# Antibody Fv design against the ChsH2 C-terminal OB-fold domain

The target is the C-terminal OB-fold domain of ChsH2 from Pseudomonadota, a small domain of the β-barrel type. The binder is an antibody Fv. H: marks its heavy-chain residues and L: its light-chain residues, and residues without a prefix belong to the target. Numbering runs sequentially along each chain.

Target sequence: MGIAYQRCGTCNSTWYFRRSFCPRCGAGAPANVEAKGEGTIEAVTTVTRAPSPEWKAYAPYTMVLVAMPEGFRMMAHAEPGVAIGDKVTAEFVAFGERSIPKFKKT

Starting design, VH and VL: VH: QVQLVQSGAEVKKPGSSVKVSCKASGGTLDDAWVSWVRQAPGQGLEWMGGIFAYAFMLNYAQKFQGRVTITADESTSTAYMELSSLRSEDTAVYYCARWDVEDGGLPFGYWGRGTLVTVSS VL: DIQMTQSPSTLSASVGDRVTITCRASEGKNISVAWYQQKPGKAPKLLIYKDSSLQSGVPSRFSGSRSGTEFTLTISSLQPDDFATYYCQQGLLGPYTFGGGTKVEIK

Here is the predicted structure of the unmutated complex.
Amino acid sequence: MGIAYQRCGTCNSTWYFRRSFCPRCGAGAPANVEAKGEGTIEAVTTVTRAPSPEWKAYAPYTMVLVAMPEGFRMMAHAEPGVAIGDKVTAEFVAFGERSIPKFKKT
Amino acid sequence: QVQLVQSGAEVKKPGSSVKVSCKASGGTLDDAWVSWVRQAPGQGLEWMGGIFAYAFMLNYAQKFQGRVTITADESTSTAYMELSSLRSEDTAVYYCARWDVEDGGLPFGYWGRGTLVTVSS
Amino acid sequence: DIQMTQSPSTLSASVGDRVTITCRASEGKNISVAWYQQKPGKAPKLLIYKDSSLQSGVPSRFSGSRSGTEFTLTISSLQPDDFATYYCQQGLLGPYTFGGGTKVEIK
Repeated sequence: MGIAYQRCGTCNSTWYFRRSFCPRCGAGAPANVEAKGEGTIEAVTTVTRAPSPEWKAYAPYTMVLVAMPEGFRMMAHAEPGVAIGDKVTAEFVAFGERSIPKFKKT
Repeated sequence: QVQLVQSGAEVKKPGSSVKVSCKASGGTLDDAWVSWVRQAPGQGLEWMGGIFAYAFMLNYAQKFQGRVTITADESTSTAYMELSSLRSEDTAVYYCARWDVEDGGLPFGYWGRGTLVTVSS
Repeated sequence: DIQMTQSPSTLSASVGDRVTITCRASEGKNISVAWYQQKPGKAPKLLIYKDSSLQSGVPSRFSGSRSGTEFTLTISSLQPDDFATYYCQQGLLGPYTFGGGTKVEIK
């Protein structure tokens, strides 16, 4: 299980969400690649109160923006207590019926 | 280019609720944080909350916690903001704004045209 | 929540003037500031993000800078299209906070 991303064969830019064309240069046929699952925290905030009853079991939770060494950024959950600049590694956790990445301090 | 198309103006009585929609045209909401920002007549901008449905993220401004509900329907590329227990001071233009997580910036680069909600007896 | 104190609230200027608008944050760490322009009846338009990065399609006469907790939007030579209200906004992931706004009016 891993984090998948795309890379442009022409300009080498990378991005997380699936696209048919490179968002930087417009080239087609991007490569699908698996990331190592490590990164650095660029932003962090904590949601301490559940926004709705549906989410009650998941609060409090930590939201992060992670800079990935492969060149893209992603928004994700993280363990409590991470700070900007921390090195982190993704693990996959259950959220309802889905498996989502959650970052923990390396 | 993604455009954000909001539902039309509404007139509401105090104590009622309003639900404003924001549809992404020419794209999806899968890759975006969508926020709701309001502006009372002659006043500044006020963030109400936001959702990134793909990553199961939802956050409300403390001021609106308990009165605001923000949802998203990925199949229709539409976000919703519902504000309950309306008061006259809730009269404002309600904007949706989107932040594309991968577009190199964190601020809201795309805004809807706004939805005027008038609360009067 | 981080408070954003924006000044001045109103500014009178002539075409060609250098205009400076300031926001002060109540905290200095872990914040990123964006600047928006808003004309009457229209949604805000992003000008500057990450304190000093110019959004695509925005004229280079707009610039942003930071010194500690003080953030500055500068218009190097005011043009007729620049008469509008300007807002700063802090927040990377939220909660987001806007300054009170600066209305730039023709002198």

The site is a mostly hydrophobic strand surface, including Val44, Met63, Leu65, Met75 and Phe95, bordered by loops that carry Tyr16, Phe17 and Trp55. Arg19, Arg73 and Arg98 add positive charge. In the starting model, CDR-H2 covers much of this surface, CDR-H3 reaches Trp15 to Arg19, and L:Leu93 sits over the strands around Val44.

Structures and outcomes alike are computed: every gain, loss or neutral result below is an estimate, not a measurement. Each step is compared with the reference, the best design so far, and a design replaces the reference only if it is predicted to improve on it.

## 1. L:Pro95Leu

The mutation L:Pro95Leu, in CDR-L3, is expected to leave affinity about unchanged, so the reference stays. Both proline and leucine make only slight contact with Thr45. Nearby, the backbone hydrogen bond to Thr45 passes from L:Gly94 to L:Leu93. With so little contact before or after, this position probably contributes little directly.

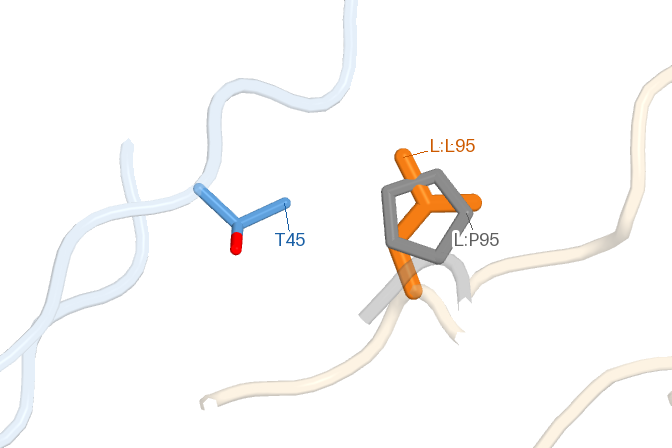
Close-up of L:Pro95Leu beside target Thr45, with the old side chain gray, the new one orange and the target residue blue. In every panel, a dashed line is a polar contact in that particular model; some don't hold up in repeat predictions, and the text doesn't count them.

## 2. H:Tyr54Phe/H:Gly104Leu/L:Gly94Ser

This step combines H:Tyr54Phe in CDR-H2, H:Gly104Leu in CDR-H3 and L:Gly94Ser in CDR-L3. The result is expected to be a weaker binder, and the reference is kept. H:Tyr54 hydrogen-bonds to Tyr16 and packs against Tyr16 and Phe17, whereas phenylalanine, which has no hydroxyl, keeps only the Phe17 contact. H:Leu104 gains packing on Leu65 and Arg73, and L:Ser94 retains the backbone hydrogen bond to Thr45. The contacts do not show which mutation is responsible.

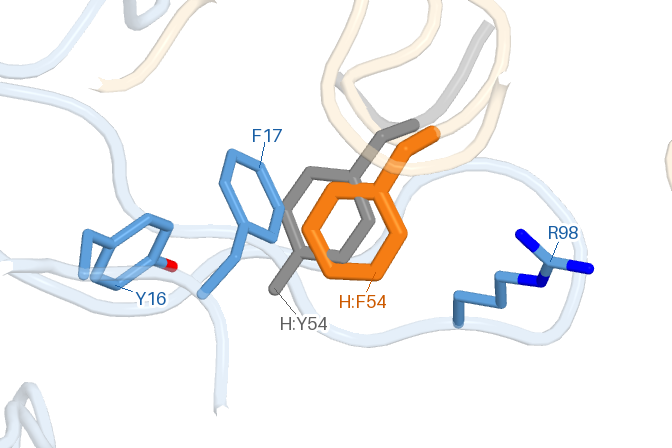
Close-up of H:Tyr54Phe near target Tyr16, Phe17 and Arg98.

## 3. H:Leu58Ile

H:Leu58Ile, in CDR-H2, is expected to enhance affinity and becomes the new reference. Isoleucine keeps everything leucine had: packing on Pro51 and Trp55, and a backbone hydrogen bond to Tyr61. Elsewhere, the backbone of H:Tyr54 now hydrogen-bonds to Arg98, and H:Glu74 forms a salt bridge with the same arginine. These additions may help, but the contacts at position 58 itself do not explain the gain.

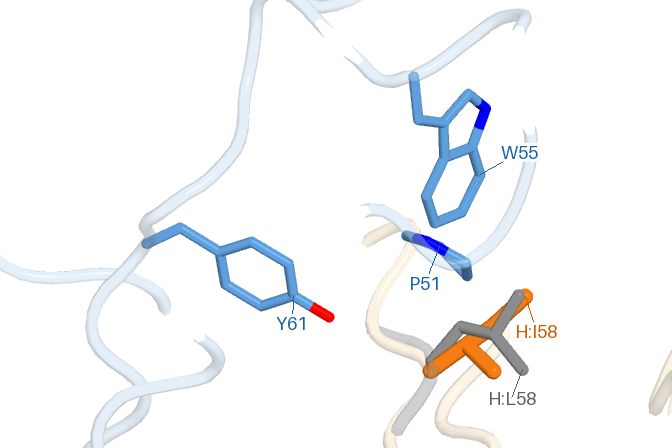
Close-up of H:Leu58Ile with target Pro51, Trp55 and Tyr61.

## 4. H:Phe56Leu/H:Met57Trp/L:Leu93Thr

Two CDR-H2 mutations, H:Phe56Leu and H:Met57Trp, are joined by L:Leu93Thr in CDR-L3. A large predicted loss follows, and the reference is unchanged. H:Phe56 packs on Trp55, Phe95, Arg98 and Ile100, while leucine only grazes Trp55. H:Trp57 loses Tyr61 but adds Trp55 and a hydrogen bond to His77. L:Thr93 gives up firm packing on Ala43, Val44, Thr45 and Val64. The smaller side chains at H:56 and L:93 probably leave hydrophobic surface uncovered, though the three effects cannot be separated.

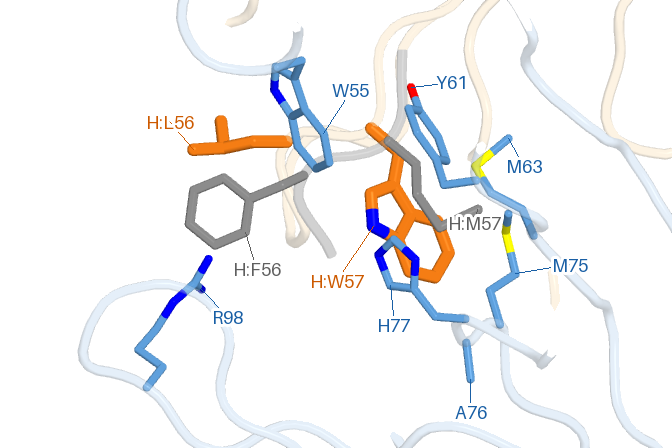
Close-up of H:Phe56Leu and H:Met57Trp around target Trp55, Tyr61, Met63, Met75, Ala76, His77 and Arg98.

## 5. H:Tyr54Ser/H:Phe56His/H:Val101Met

H:Tyr54Ser and H:Phe56His, in CDR-H2, are tested with H:Val101Met in CDR-H3. Together they are expected to reduce affinity strongly, so the reference carries on. H:Ser54 keeps Phe17 but loses Tyr16 and the backbone hydrogen bond to Arg98. H:His56 gains a hydrogen bond to Arg98 yet no longer reaches Ile100. H:Met101 adds Leu65 and Met74, while H:Glu102 loses part of its hold on Tyr16 and Phe17. Histidine, smaller and more polar than phenylalanine, may suit the greasy patch less well, but the share of each mutation is unknown.

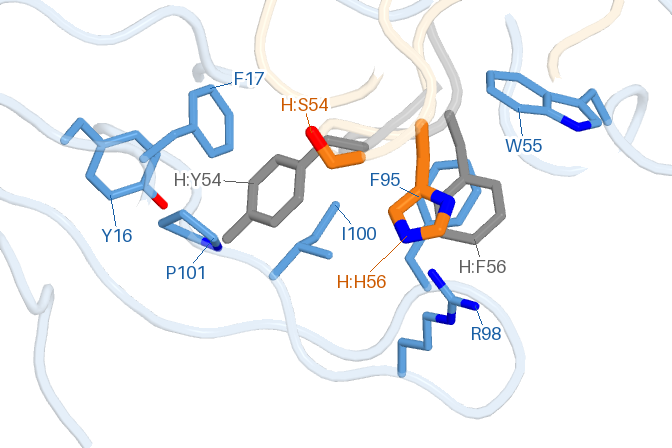
Close-up of H:Tyr54Ser and H:Phe56His with target Tyr16, Phe17, Trp55, Phe95, Arg98, Ile100 and Pro101.

## 6. L:Leu93Phe

L:Leu93Phe is a single mutation in CDR-L3, and it brings a large predicted loss; the reference stands. Leucine packs on Ala43, Val44, Thr45 and Val64. Phenylalanine keeps these and adds Met63, Leu65 and Met75, so the extra contacts do not translate into predicted affinity. Its bulk may fit poorly here, but the contacts alone do not prove that.

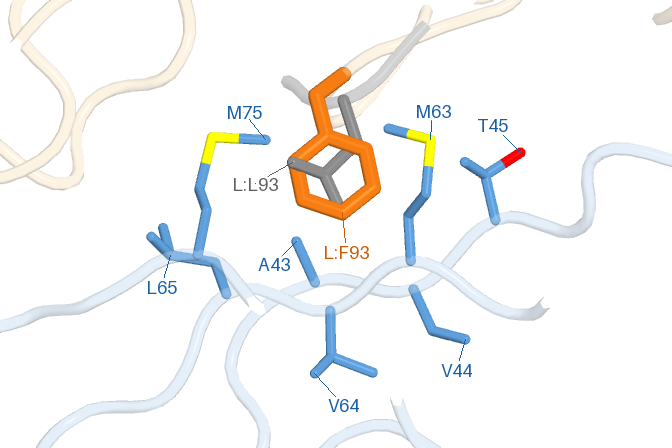
Close-up of L:Leu93Phe over target Ala43, Val44, Thr45, Met63, Val64, Leu65 and Met75.

## 7. H:Asp30Asn/H:Asp31Asn/H:Tyr54Arg

H:Asp30Asn and H:Asp31Asn, in CDR-H1, accompany H:Tyr54Arg in CDR-H2. Predicted affinity is essentially level with the reference, which is retained. H:Asp30 loses its packing on Phe17. H:Asn31 still packs on Phe17 but, being uncharged, cannot keep the salt bridge with Arg19. H:Arg54 also keeps Phe17 while losing Tyr16 and the backbone hydrogen bond to Arg98. The lost contacts are either worth little in the prediction or offset elsewhere.

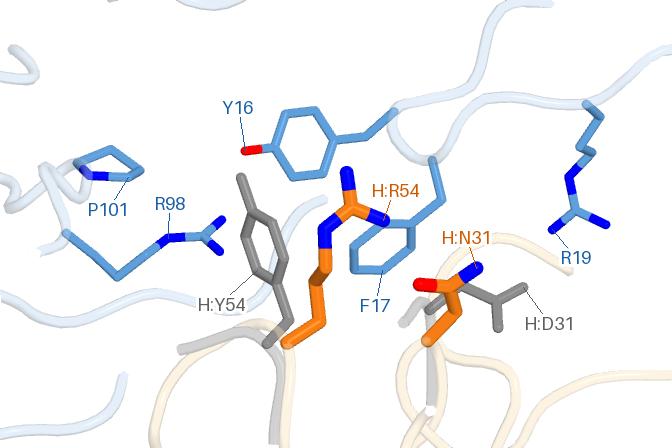
Close-up of H:Asp31Asn and H:Tyr54Arg near target Tyr16, Phe17, Arg19, Arg98 and Pro101.

## 8. H:Phe56Leu/L:Gly94His

This step pairs H:Phe56Leu in CDR-H2 with L:Gly94His in CDR-L3. The pair is expected to be a much weaker binder, and the reference does not change. H:Leu56 still packs on Trp55, Phe95 and Arg98 but loses Ile100. L:His94 loses the glycine's backbone hydrogen bond to Thr45 and makes only slight contact there. Losing the aromatic ring at H:56 and the hydrogen bond at L:94 could each contribute; the step does not isolate either.

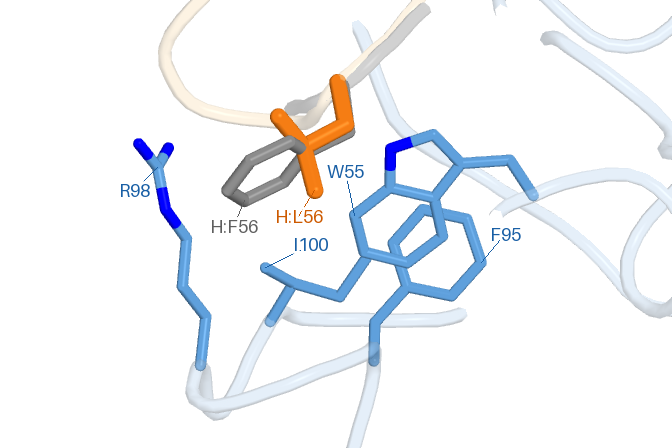
Close-up of H:Phe56Leu with target Trp55, Phe95, Arg98 and Ile100.

## 9. H:Asp30Asn/H:Met57Leu

H:Asp30Asn, in CDR-H1, is combined with H:Met57Leu in CDR-H2. No real change in affinity is expected, and the reference remains. H:Asn30 loses Phe17, but H:Leu57 preserves all the methionine's packing, on Tyr61, Met63, Met75, Ala76 and His77. The two contacts to Arg98 gained in step 3 disappear, while the backbone of H:Phe56 gains a hydrogen bond to His77. Leucine is hydrophobic like methionine, which probably explains why it fits the same surface.

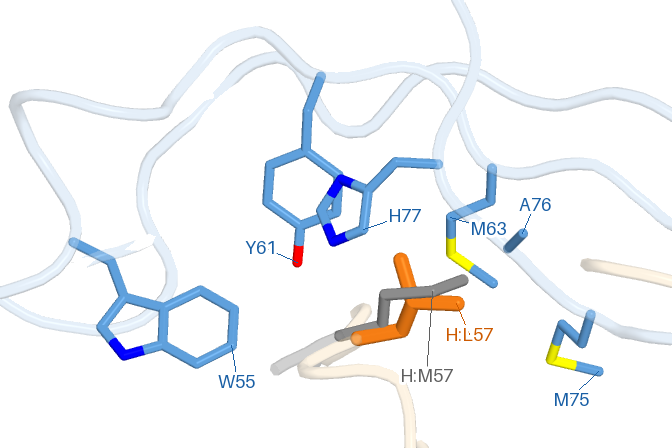
Close-up of H:Met57Leu among target Trp55, Tyr61, Met63, Met75, Ala76 and His77.

## 10. H:Tyr54Trp

H:Tyr54Trp, alone in CDR-H2, is predicted to be neutral, leaving the reference in place. Tryptophan loses the hydrogen bond to Tyr16 but still packs on Tyr16 and Phe17, and adds Arg98 and Pro101. The backbone hydrogen bond to Arg98 survives. The wider aromatic packing may make up for the lost polar contact.

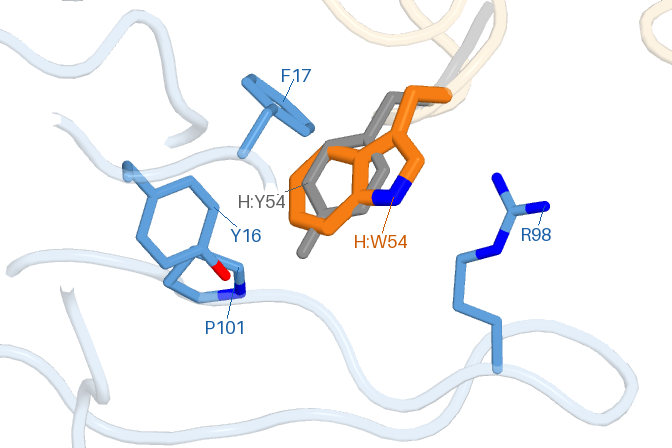
Close-up of H:Tyr54Trp with target Tyr16, Phe17, Arg98 and Pro101.

## 11. H:Asp30Gln/L:Leu93Phe

H:Asp30Gln, in CDR-H1, is tried with L:Leu93Phe in CDR-L3. There is a predicted loss, and the reference is kept. H:Gln30 makes weaker contact with Phe17 than aspartate does. L:Phe93 again spreads over Met63, Leu65 and Met75 as well as leucine's original partners. The result agrees with the loss from L:Leu93Phe alone in step 6, though it is less severe; what glutamine contributes is unclear.

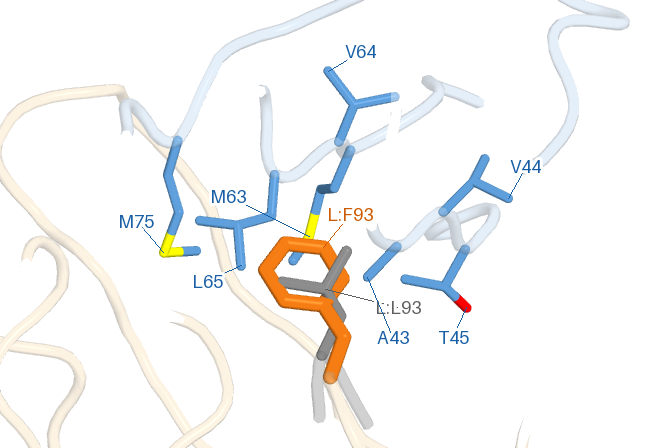
Close-up of L:Leu93Phe, here paired with H:Asp30Gln, over target Ala43, Val44, Thr45, Met63, Val64, Leu65 and Met75.

## 12. H:Tyr54Gly/H:Met57Leu

Both mutations, H:Tyr54Gly and H:Met57Leu, lie in CDR-H2. The double mutant is expected to be a stronger binder and becomes the new reference. H:Gly54 gives up the contacts to Tyr16 and Arg98 and barely reaches Phe17, while H:Leu57 again keeps the full methionine footprint. New hydrogen bonds run from the backbone of H:Phe56 to His77, from the side chain of H:Gln65 to the backbone of Ala50, and from the backbone of H:Val101 to Arg73. They may outweigh what tyrosine loses, but the gain belongs to the pair.

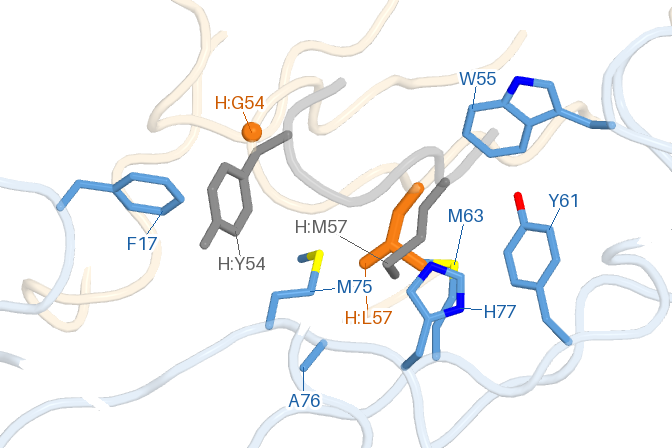
Close-up of H:Tyr54Gly and H:Met57Leu with target Phe17, Trp55, Tyr61, Met63, Met75, Ala76 and His77.

## 13. H:Ala55Met/H:Glu102Gln/H:Gly104Pro

H:Ala55Met, in CDR-H2, joins two CDR-H3 mutations, H:Glu102Gln and H:Gly104Pro. The outcome is a predicted tie, so the reference stays. H:Met55 packs on Tyr16, Phe17, Ala76 and Pro101, where alanine has only slight contacts. H:Gln102, without the negative charge, loses the salt bridge with Arg19 and its contacts to Tyr16 and Phe17, binding the backbone of Arg73 instead. H:Asp30 takes over a salt bridge with Arg19, and H:Pro104 changes little. Gains at H:55 may be balancing losses at H:102.

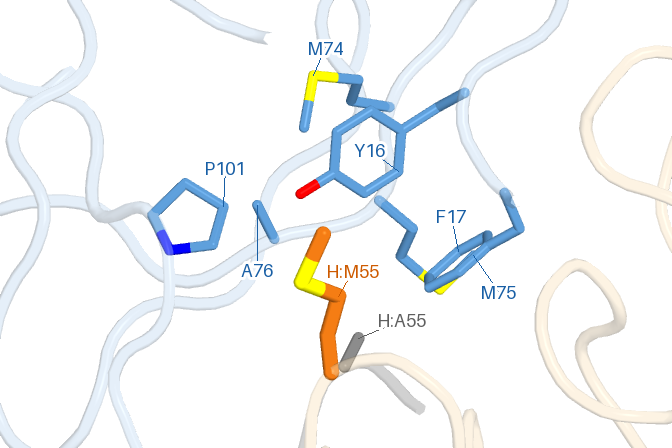
Close-up of H:Ala55Met near target Tyr16, Phe17, Met74, Met75, Ala76 and Pro101.

## 14. H:Asp31Leu/H:Leu57Ser

H:Asp31Leu, in CDR-H1, is combined with H:Leu57Ser in CDR-H2. Affinity is expected to fall sharply, and the reference is unchanged. H:Leu31 packs on Phe17 and Arg19 but loses the salt bridge. H:Ser57 keeps only Met63 of the leucine's partners, losing Tyr61, Met75, Ala76 and His77. A small polar side chain probably covers this hydrophobic surface poorly, although the loss cannot be assigned to serine alone.

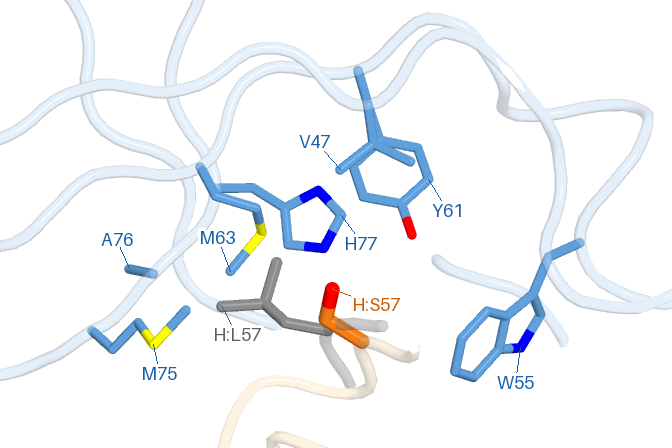
Close-up of H:Leu57Ser with target Val47, Trp55, Tyr61, Met63, Met75, Ala76 and His77.

## 15. H:Leu29Ile/H:Ala55Met/H:Phe56Tyr

H:Leu29Ile, in CDR-H1, comes with H:Ala55Met and H:Phe56Tyr in CDR-H2. The combination is a predicted gain and becomes the reference. Residue H:29 has no steady target contact before or after. H:Met55 packs on Tyr16, Phe17, Met75, Ala76 and Pro101. H:Tyr56 keeps Phe95, Arg98 and Ile100, adds packing on Trp55 and a hydrogen bond to Arg98, and retains the backbone hydrogen bond to His77. Tyrosine keeps the aromatic ring while adding a polar group, which may suit this mixed site, but the three mutations are not separated.

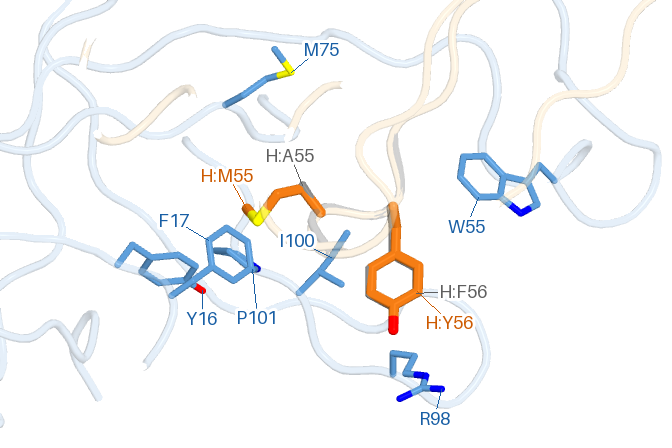
Close-up of H:Ala55Met and H:Phe56Tyr around target Tyr16, Phe17, Trp55, Met75, Arg98, Ile100 and Pro101.

## The best design

The design from step 15 is the overall best, expected to be a much stronger binder than the starting design. It carries H:Leu29Ile, H:Tyr54Gly, H:Ala55Met, H:Phe56Tyr, H:Met57Leu and H:Leu58Ile, and its interface is modelled with confidence.

Best design, VH and VL: VH: QVQLVQSGAEVKKPGSSVKVSCKASGGTIDDAWVSWVRQAPGQGLEWMGGIFAGMYLINYAQKFQGRVTITADESTSTAYMELSSLRSEDTAVYYCARWDVEDGGLPFGYWGRGTLVTVSS VL: DIQMTQSPSTLSASVGDRVTITCRASEGKNISVAWYQQKPGKAPKLLIYKDSSLQSGVPSRFSGSRSGTEFTLTISSLQPDDFATYYCQQGLLGPYTFGGGTKVEIK

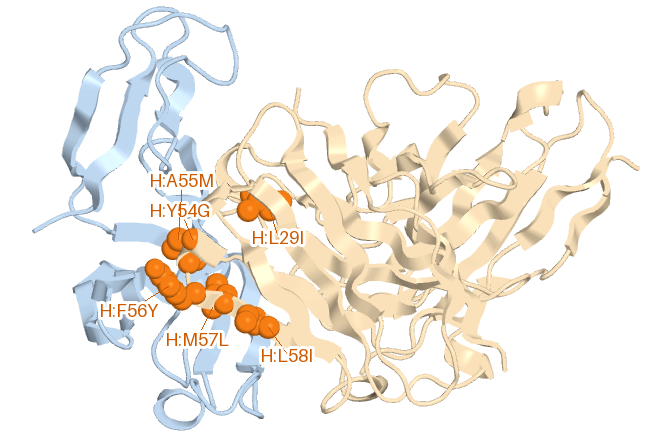
The whole final complex, with the target pale blue, the binder pale orange and the side chains that differ from the start shown as orange spheres.

## What this target wants from a binder

The predictions favor a CDR-H2 that is hydrophobic and closely matched to the strands. H:56 appears to need a large aromatic side chain facing Trp55, Phe95, Arg98 and Ile100: phenylalanine serves, and tyrosine appears in a better combination. Leucine and histidine there occur only in much weaker ones. At H:57, methionine or leucine covers Tyr61 to His77, while serine and tryptophan accompany large losses. Isoleucine at H:58 has the clearest support, since it was tested alone. Methionine at H:55 is promising but unproven on its own.

H:54 is more tolerant. Tryptophan is neutral, and glycine belongs to an improved pair, so filling the space beside Tyr16 is not essential.

On the light chain, L:93 favors leucine. Phenylalanine is predicted to be harmful even by itself, despite touching more of the target, and threonine appears in a losing trio. The lesson is that more contact does not guarantee a stronger predicted binder. Glycine at L:94 offers a backbone hydrogen bond to Thr45 that histidine loses, while L:95 accepts proline or leucine.

Acidic residues at H:31 and H:102 pair sensibly with Arg19, and the best design keeps both. Yet combinations that neutralize either one can come out level, so this charge pairing looks helpful rather than strictly required. What the predictions most advise against is placing small or polar side chains over the hydrophobic strands, or forcing extra bulk in at L:93.